The starting design was a 66-residue helical minibinder directed at elongation factor P from an unclassified Candidatus Omnitrophota bacterium.

Target sequence, which may be a single domain of the protein: MQAKDLRQGATIVVKGDIQIVTDFRHYTPGNKRGFVQATIQSLRTGKIVQNRFSSTEEIQEANLDSKRCQFLYRDQEGHHFMDLAEFHSFPISDTLIGEKKYYLKENDEMDVDFYEGQPVRVVIPNHVYLKLTESPPWVKGDSVSNNMKPAVAETGLKIQVPIFLKEGDVVKVDTRTGEYLGRQ

Starting binder sequence: NEAVEEVERYAASKDHSEEGAVELAKKYISELKKIGKKEYIIQIIAIFKKYFPDRKGLIIILKFIQ

Computed backbone of the complex, before any changes:
Amino acid sequence: MQAKDLRQGATIVVKGDIQIVTDFRHYTPGNKRGFVQATIQSLRTGKIVQNRFSSTEEIQEANLDSKRCQFLYRDQEGHHFMDLAEFHSFPISDTLIGEKKYYLKENDEMDVDFYEGQPVRVVIPNHVYLKLTESPPWVKGDSVSNNMKPAVAETGLKIQVPIFLKEGDVVKVDTRTGEYLGRQ
Amino acid sequence: NEAVEEVERYAASKDHSEEGAVELAKKYISELKKIGKKEYIIQIIAIFKKYFPDRKGLIIILKFIQ
């Protein structure tokens, strides 16, 4: 693909490493060849860099295979998944999972993307439902402005919720921001 | 499904063993795999997660399925 055709979320190969485009900007100086300034993140290491491409530069697109998987459990090797077609199980490292760990529940089904037989991305929905495991009364000394208080969900996610919510209540959470979206 | 029910009944019994549950699950997983009933294999995995939190039996049956 050419750099002018980049989009957010595109997966590309740069210097032998698979990257995801997290942001980009087209720059077309008057009567000159354009370029794309892209923010790219290694799916292997999580390192974020900015890279500049000529608009017509050929970029190797990463061909990903998507498989429907189930999250089984977590241990010292990371988060273990099983593909639902052939029942192959495999770990995904804590580094690759990153903050998504707060939105994964055992037995959840989701897509996992593979590059050359290796898992490189877990695809989570934009919203999940999580049970609160800690929802104390308002913290002494805290303001009750906006009627929000800190709580902890079943996955360890620290989240601000309405003060009327109790332990055991299920909340809808935005997986992109970690924010409360509503009561179930 | 009779296979899923029998595995759960064994795992819930007072006299169950994790090793016994593994042998019972292997038997039914082999049959279910041959007839393409993967949804019941997933249910057997869920039973092991519910009743055997140390995951020793779960890991064995996951390797067996492959």

The binder lay with its third and fourth helices across several strands of the target and an adjoining loop. Binder residues Lys38, Ile41, Ile42 and Ile65 gathered around the target's Phe87 in that loop. Over the strands, binder Ile45, Leu58 and Leu62 rested on target Met82, Tyr73 and Leu72, respectively. The binder's Lys49 and Arg55 formed salt bridges with target Glu106, and its terminal Gln66 reached target His88 and Ser89.

All structures and changes in binding described here were predicted by computation, and none was observed in an experiment. Each step made one or more substitutions in the incumbent, the best design up to that point.

## Step 1: Ile41→Val

Ile41, in the binder's third helix, leaned on target Phe87. Shortening it to valine left computed binding about where it had been, and the starting design remained the incumbent. Valine still reached the ring. Both side chains are nonpolar and branch at the beta carbon, so the shape they share may have mattered more than isoleucine's extra methyl group.

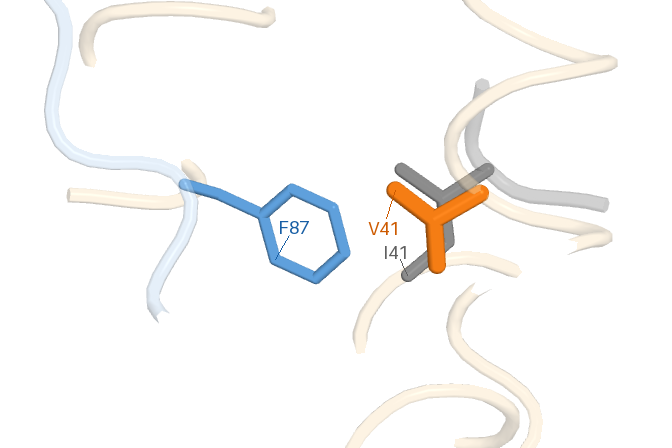
Binder Ile41→Val beside target Phe87, with the old side chain in gray, the new one in orange and target residues in blue. Throughout, dashed lines are the polar contacts of just the one model drawn; a bond that most other predictions lack is treated as absent in the text.

## Step 2: Leu62→Phe

Phenylalanine replaced Leu62, which sat in the binder's fourth helix against target Leu72. The variant scored below the incumbent and was dropped. It could not be placed reliably on the target, so its contacts were unknown. A rigid aromatic ring may have been too bulky for the space between the helix and the target's strands.

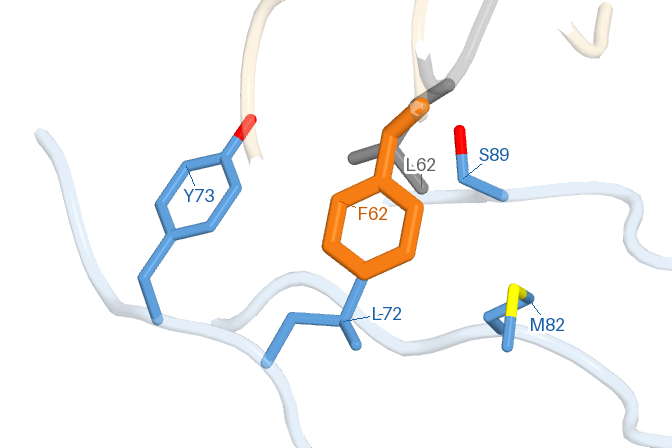
Binder Leu62→Phe with target Leu72, Tyr73, Met82 and Ser89.

## Step 3: Leu58→Phe

One turn earlier in the same helix, binder Leu58 touched target Tyr73. With phenylalanine in its place, computed binding went down, and leucine was retained. The prediction gave no dependable arrangement of the complex. Aromatic rings can pair well, but they need suitable spacing and angles, which this position perhaps did not offer.

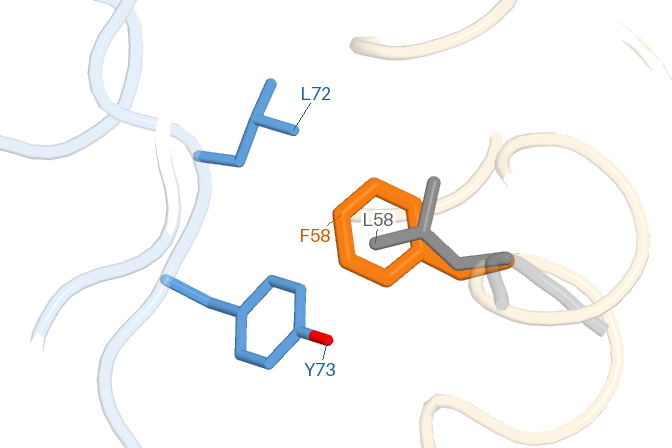
Binder Leu58→Phe near target Leu72 and Tyr73.

## Step 4: Lys49→Asn

Lys49, in the binder's third helix, hydrogen-bonded to the target's Asn107 and to the backbone of its Leu72. It also lay against target Leu72 and Glu106, forming a salt bridge with the latter. The asparagine variant scored far above the starting design and became the incumbent.

Asn49 kept the hydrogen bonds and the contact with Leu72, but left Glu106 and settled against Asn107. Binder Ala46 now touched target Asn107 too, and hydrogen-bonded to it through its own backbone, while binder Arg55 lost a hydrogen bond to the backbone of target Arg74. The shorter side chain probably let the helix sit more snugly on the target, a fit that apparently outweighed the lost salt bridge.

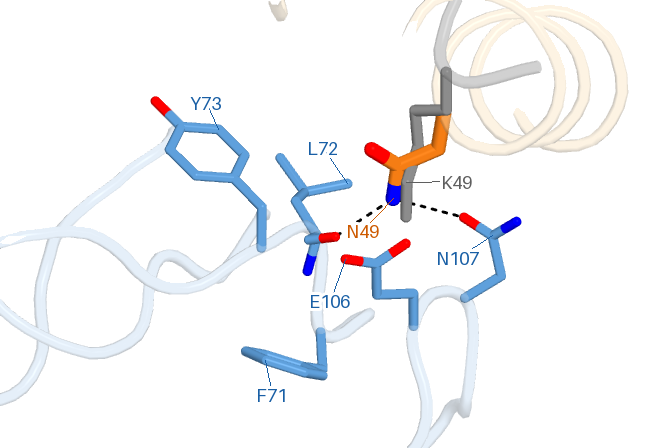
Binder Lys49→Asn among target Phe71, Leu72, Tyr73, Glu106 and Asn107.

## Step 5: Lys38→Met

In the incumbent, binder Lys38 lay along target Phe87 and donated a hydrogen bond to the backbone of target Ala85. The methionine variant was expected to be a weaker binder and was not kept. Met38 preserved the contact with the ring but not the hydrogen bond. Methionine resembles the nonpolar stem of lysine without its amino group, which suggested that the charged tip was contributing.

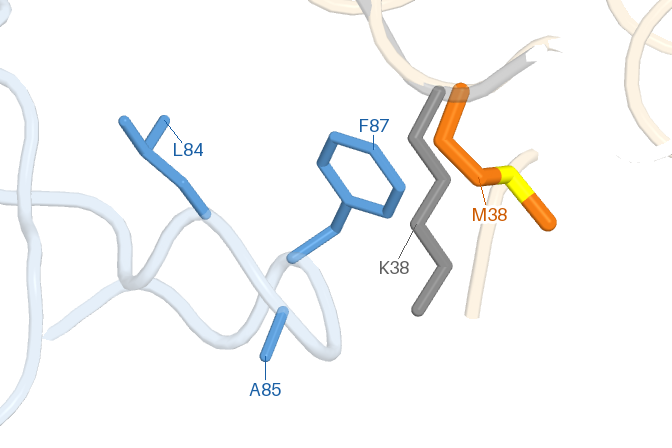
Binder Lys38→Met with target Leu84, Ala85 and Phe87.

## Step 6: Arg55→Lys

Arg55, in the loop before the binder's fourth helix, rested on target Tyr73 and formed a salt bridge with target Glu106. Computed binding went up when lysine took its place, and the substitution was carried forward alongside Asn49.

Lys55 made the same kinds of contact, and binder Ile59 now met target Tyr73 as well. Lysine supplies the positive charge with a smaller head group than arginine, which may have let the neighboring helix settle around the tyrosine.

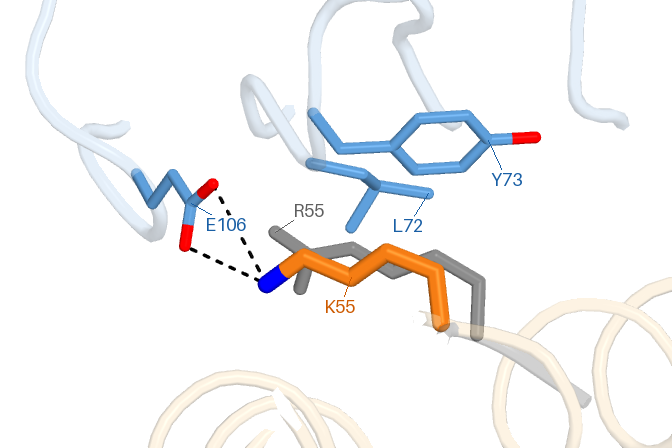
Binder Arg55→Lys next to target Leu72, Tyr73 and Glu106.

## Step 7: Ile42→Pro

Proline replaced Ile42, a residue of the binder's third helix that touched target Leu84 and Phe87. This design scored far below the incumbent and was discarded. Pro42 still met the same target residues, but binder Lys38 lost its hydrogen bond to target Ala85, and binder Gln66 came away from target His88. Proline lacks the backbone NH needed for helical hydrogen bonding, so it probably distorted the helix and shifted how the binder sat.

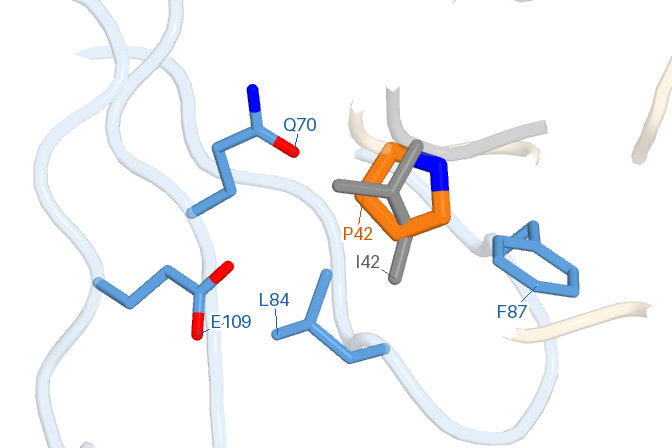
Binder Ile42→Pro with target Gln70, Leu84, Phe87 and Glu109.

## Step 8: Lys55→Phe

Binder Lys55, lying on target Tyr73 and paired with target Glu106, was changed to phenylalanine. Computed binding fell sharply, so lysine stayed. The ring touched both target residues but could form no salt bridge. The likely cost was the exchange of a complementary charge for a nonpolar group beside a carboxylate, consistent with arginine and lysine both having been accommodated here.

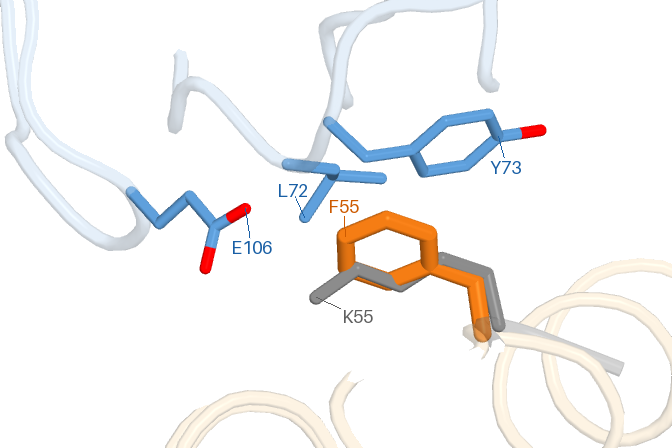
Binder Lys55→Phe next to target Leu72, Tyr73 and Glu106.

## Step 9: Ile41→Leu

Binder Ile41, still in contact with target Phe87, was exchanged for its isomer leucine. The result was expected to be a much weaker binder, and the incumbent stood. Leu41 continued to touch Phe87, and binder Ile45 also reached that ring, so the contacts did not explain the drop. Since valine had been tolerated, one possible reading was that the position preferred branching at the beta carbon, whereas leucine branches one carbon farther out.

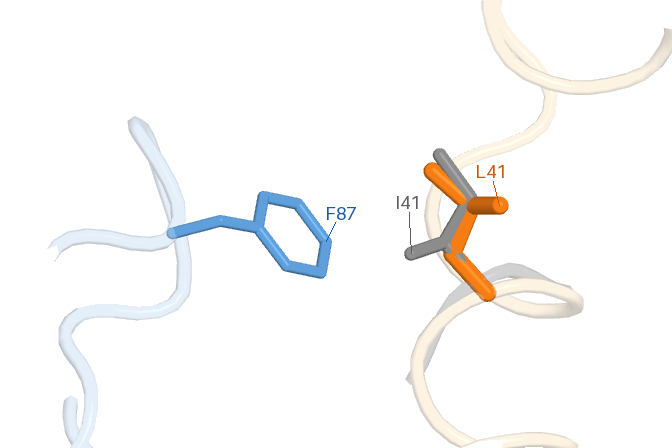
Binder Ile41→Leu beside target Phe87.

## Step 10: Ala46→Asp

Ala46, in the binder's third helix, sat against target Asn107 and made a backbone hydrogen bond to it. Aspartate here sent computed binding steeply down and was rejected. No trustworthy model of the bound variant emerged. The target carries Glu106 and Glu109 in this region, so charge repulsion was a plausible cause, as was the cost of partly burying a short carboxylate.

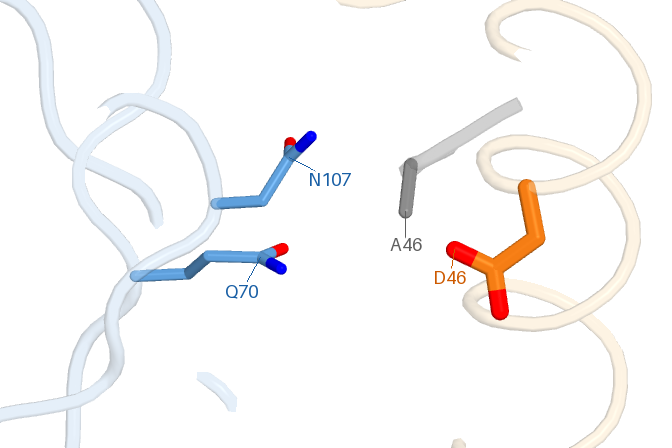
Binder Ala46→Asp near target Gln70 and Asn107.

## Step 11: Ala46→Lys, Leu62→Val and Ile65→Ala

Three binder positions changed together. Beforehand, Ala46 had touched and hydrogen-bonded to target Asn107, Leu62 had rested on target Leu72 and Ser89, and Ile65 had met target Phe87. The combination scored above the incumbent and replaced it, carrying all three substitutions forward.

Lys46 retained the interactions with Asn107, extended along target Gln70 and Glu109, and formed a salt bridge with Glu109. Val62 touched target Met82 instead of the leucine's former partners. Ala65 remained against Phe87, which binder Ile45 and Gln66 now contacted too. A favorable charge at position 46 would fit the earlier aspartate result, and limited room at position 62 would fit the phenylalanine result. However, none of the three substitutions was tested alone, so the gain could not be assigned to any one of them.

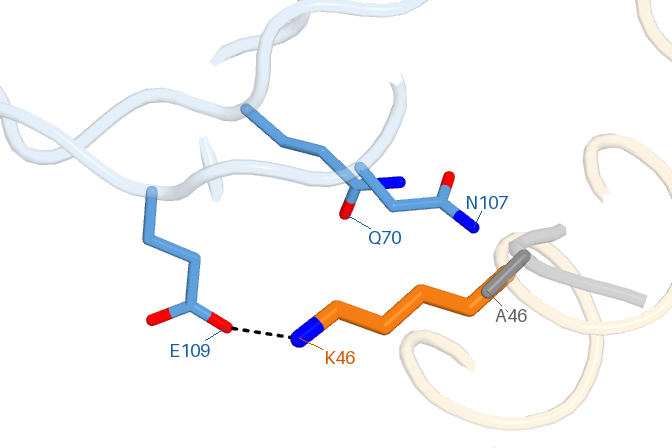
Binder Ala46→Lys with target Gln70, Asn107 and Glu109.

## Step 12: Lys38→Phe

Binder Lys38 still lay on target Phe87 and hydrogen-bonded to the backbone of target Ala85. With phenylalanine there, the design scored far below the incumbent and was set aside.

Phe38 touched Phe87 but could not supply the hydrogen bond. Elsewhere, binder Asn49 and Val62 gained contact with target Glu106 and Leu72, respectively, while binder Lys46 no longer lay closely against target Glu109. As with methionine, losing the amino group probably hurt, and the bulk of the ring may also have unsettled the fit.

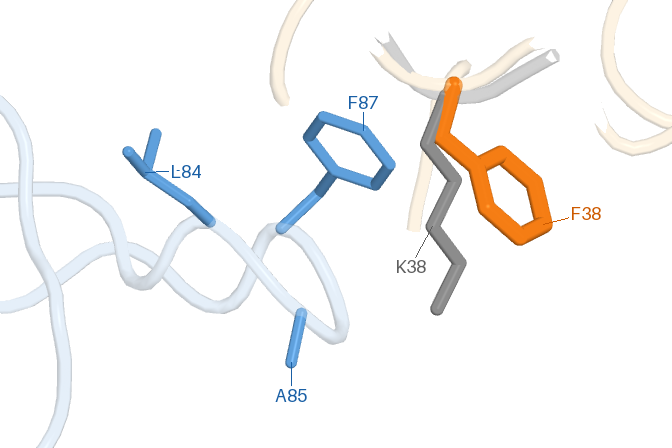
Binder Lys38→Phe with target Leu84, Ala85 and Phe87.

## Step 13: Ile59→Lys

Lysine replaced Ile59, which touched target Tyr73 from the binder's fourth helix. The variant scored about level with the incumbent and was not adopted. Lys59 kept the tyrosine contact, and binder Asn49 picked up a contact with target Glu106. The lysine's hydrocarbon stem could presumably stand in for isoleucine while its charge stayed in solvent.

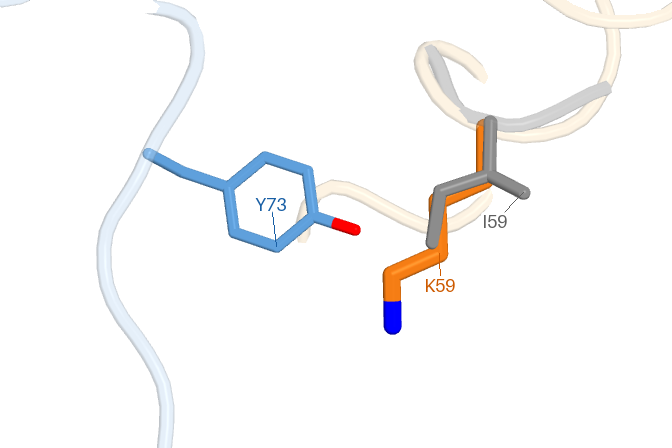
Binder Ile59→Lys beside target Tyr73.

## Step 14: Ala3→Gly

Ala3, near the start of the binder's first helix, had no persistent contact with the target. Computed binding was essentially unchanged with glycine, and the incumbent kept its alanine. Gly3 likewise stayed clear of the interface. Glycine tends to destabilize helices, but so near the end of the chain it probably had little effect on the binding face.

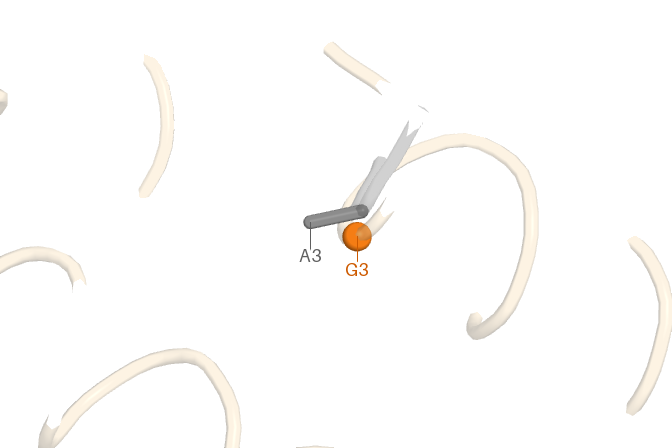
Binder Ala3→Gly, with no target residue near enough to be drawn.

## Step 15: Lys38→Tyr, Ile45→Met and Gln66→Tyr

All three original binder residues touched target Phe87. Lys38 also hydrogen-bonded to the backbone of target Ala85, Ile45 rested on target Met82, and Gln66 lay against target His88 while hydrogen-bonding to the Phe87 backbone. The triple variant was expected to be a far weaker binder and was dropped.

Its position on the target was too uncertain for contacts to be read. The loss agreed with the earlier replacements of Lys38, and the tyrosines might have crowded the target loop, but the separate effects of the substitutions remained unknown.

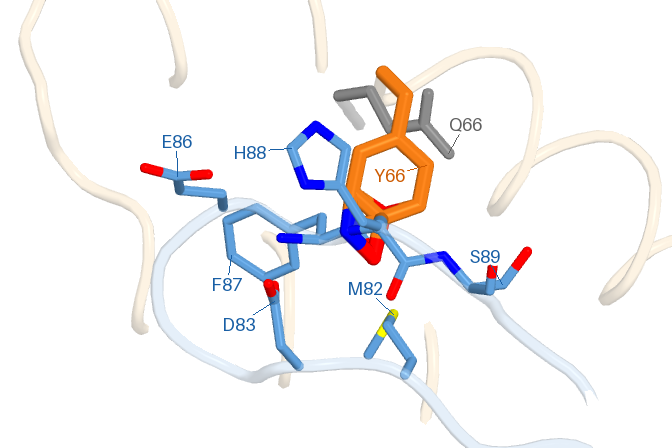
Binder Gln66→Tyr among target Met82, Asp83, Glu86, Phe87, His88 and Ser89.

## Step 16: Ile41→Asn

Asparagine replaced binder Ile41, part of the nonpolar cluster around target Phe87. Computed binding dropped a long way, and isoleucine was kept. The variant had no reliably predicted binding mode. Asparagine is polar and lacks a beta branch, so it probably offered neither the surface nor the shape that isoleucine and valine had presented to the ring.

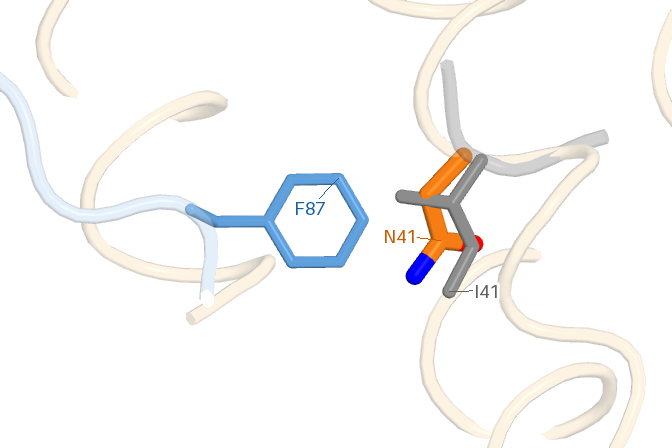
Binder Ile41→Asn beside target Phe87, with the variant superimposed on the earlier design's pose.

## The resulting design

The best design overall was the incumbent from step 11.

Final binder sequence: NEAVEEVERYAASKDHSEEGAVELAKKYISELKKIGKKEYIIQIIKIFNKYFPDKKGLIIIVKFAQ

It carried Ala46→Lys, Lys49→Asn, Arg55→Lys, Leu62→Val and Ile65→Ala. It scored far above the starting design, and its interface was predicted with confidence.

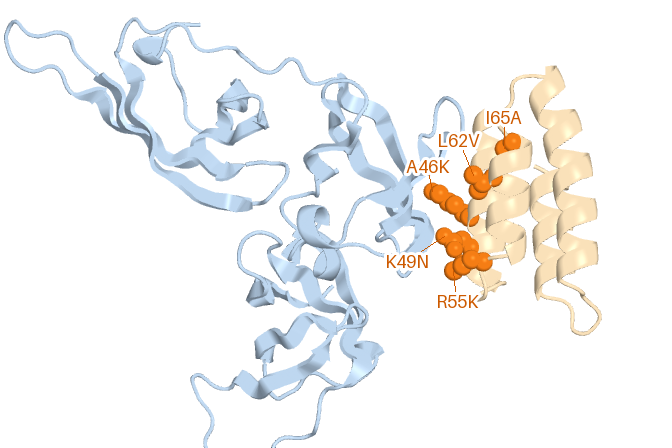
The whole final complex, with the target in pale blue, the binder in pale orange and the side chains that differ from the start as orange spheres.

## What the predictions favored

Around target Phe87, Leu84 and Met82, the predictions favored a compact aliphatic surface, supplied by binder Ile41, Ile42, Ile45, Val62 and Ala65. Position 41 did best with a beta-branched nonpolar residue, either isoleucine or valine. At the edge of this patch, binder Lys38 was preferred, probably because it could both cover the ring and hydrogen-bond to the target backbone.

Along the strands, the favored design had a short amide at binder position 49, bonded to target Asn107 and the Leu72 backbone, and a positive charge at position 55, preferably lysine, facing target Glu106. Binder Lys46 complemented target Glu109, although it was supported only in combination with Val62 and Ala65. Target Tyr73 was suited by leucine at binder position 58 and by either isoleucine or lysine at 59.

The predictions argued against phenylalanine at binder positions 38, 55, 58 and 62, methionine at 38, leucine or asparagine at 41, proline at 42 and aspartate at 46. Overall, they favored intact helices, close-fitting side chains and well-placed positive charges over added aromatic bulk.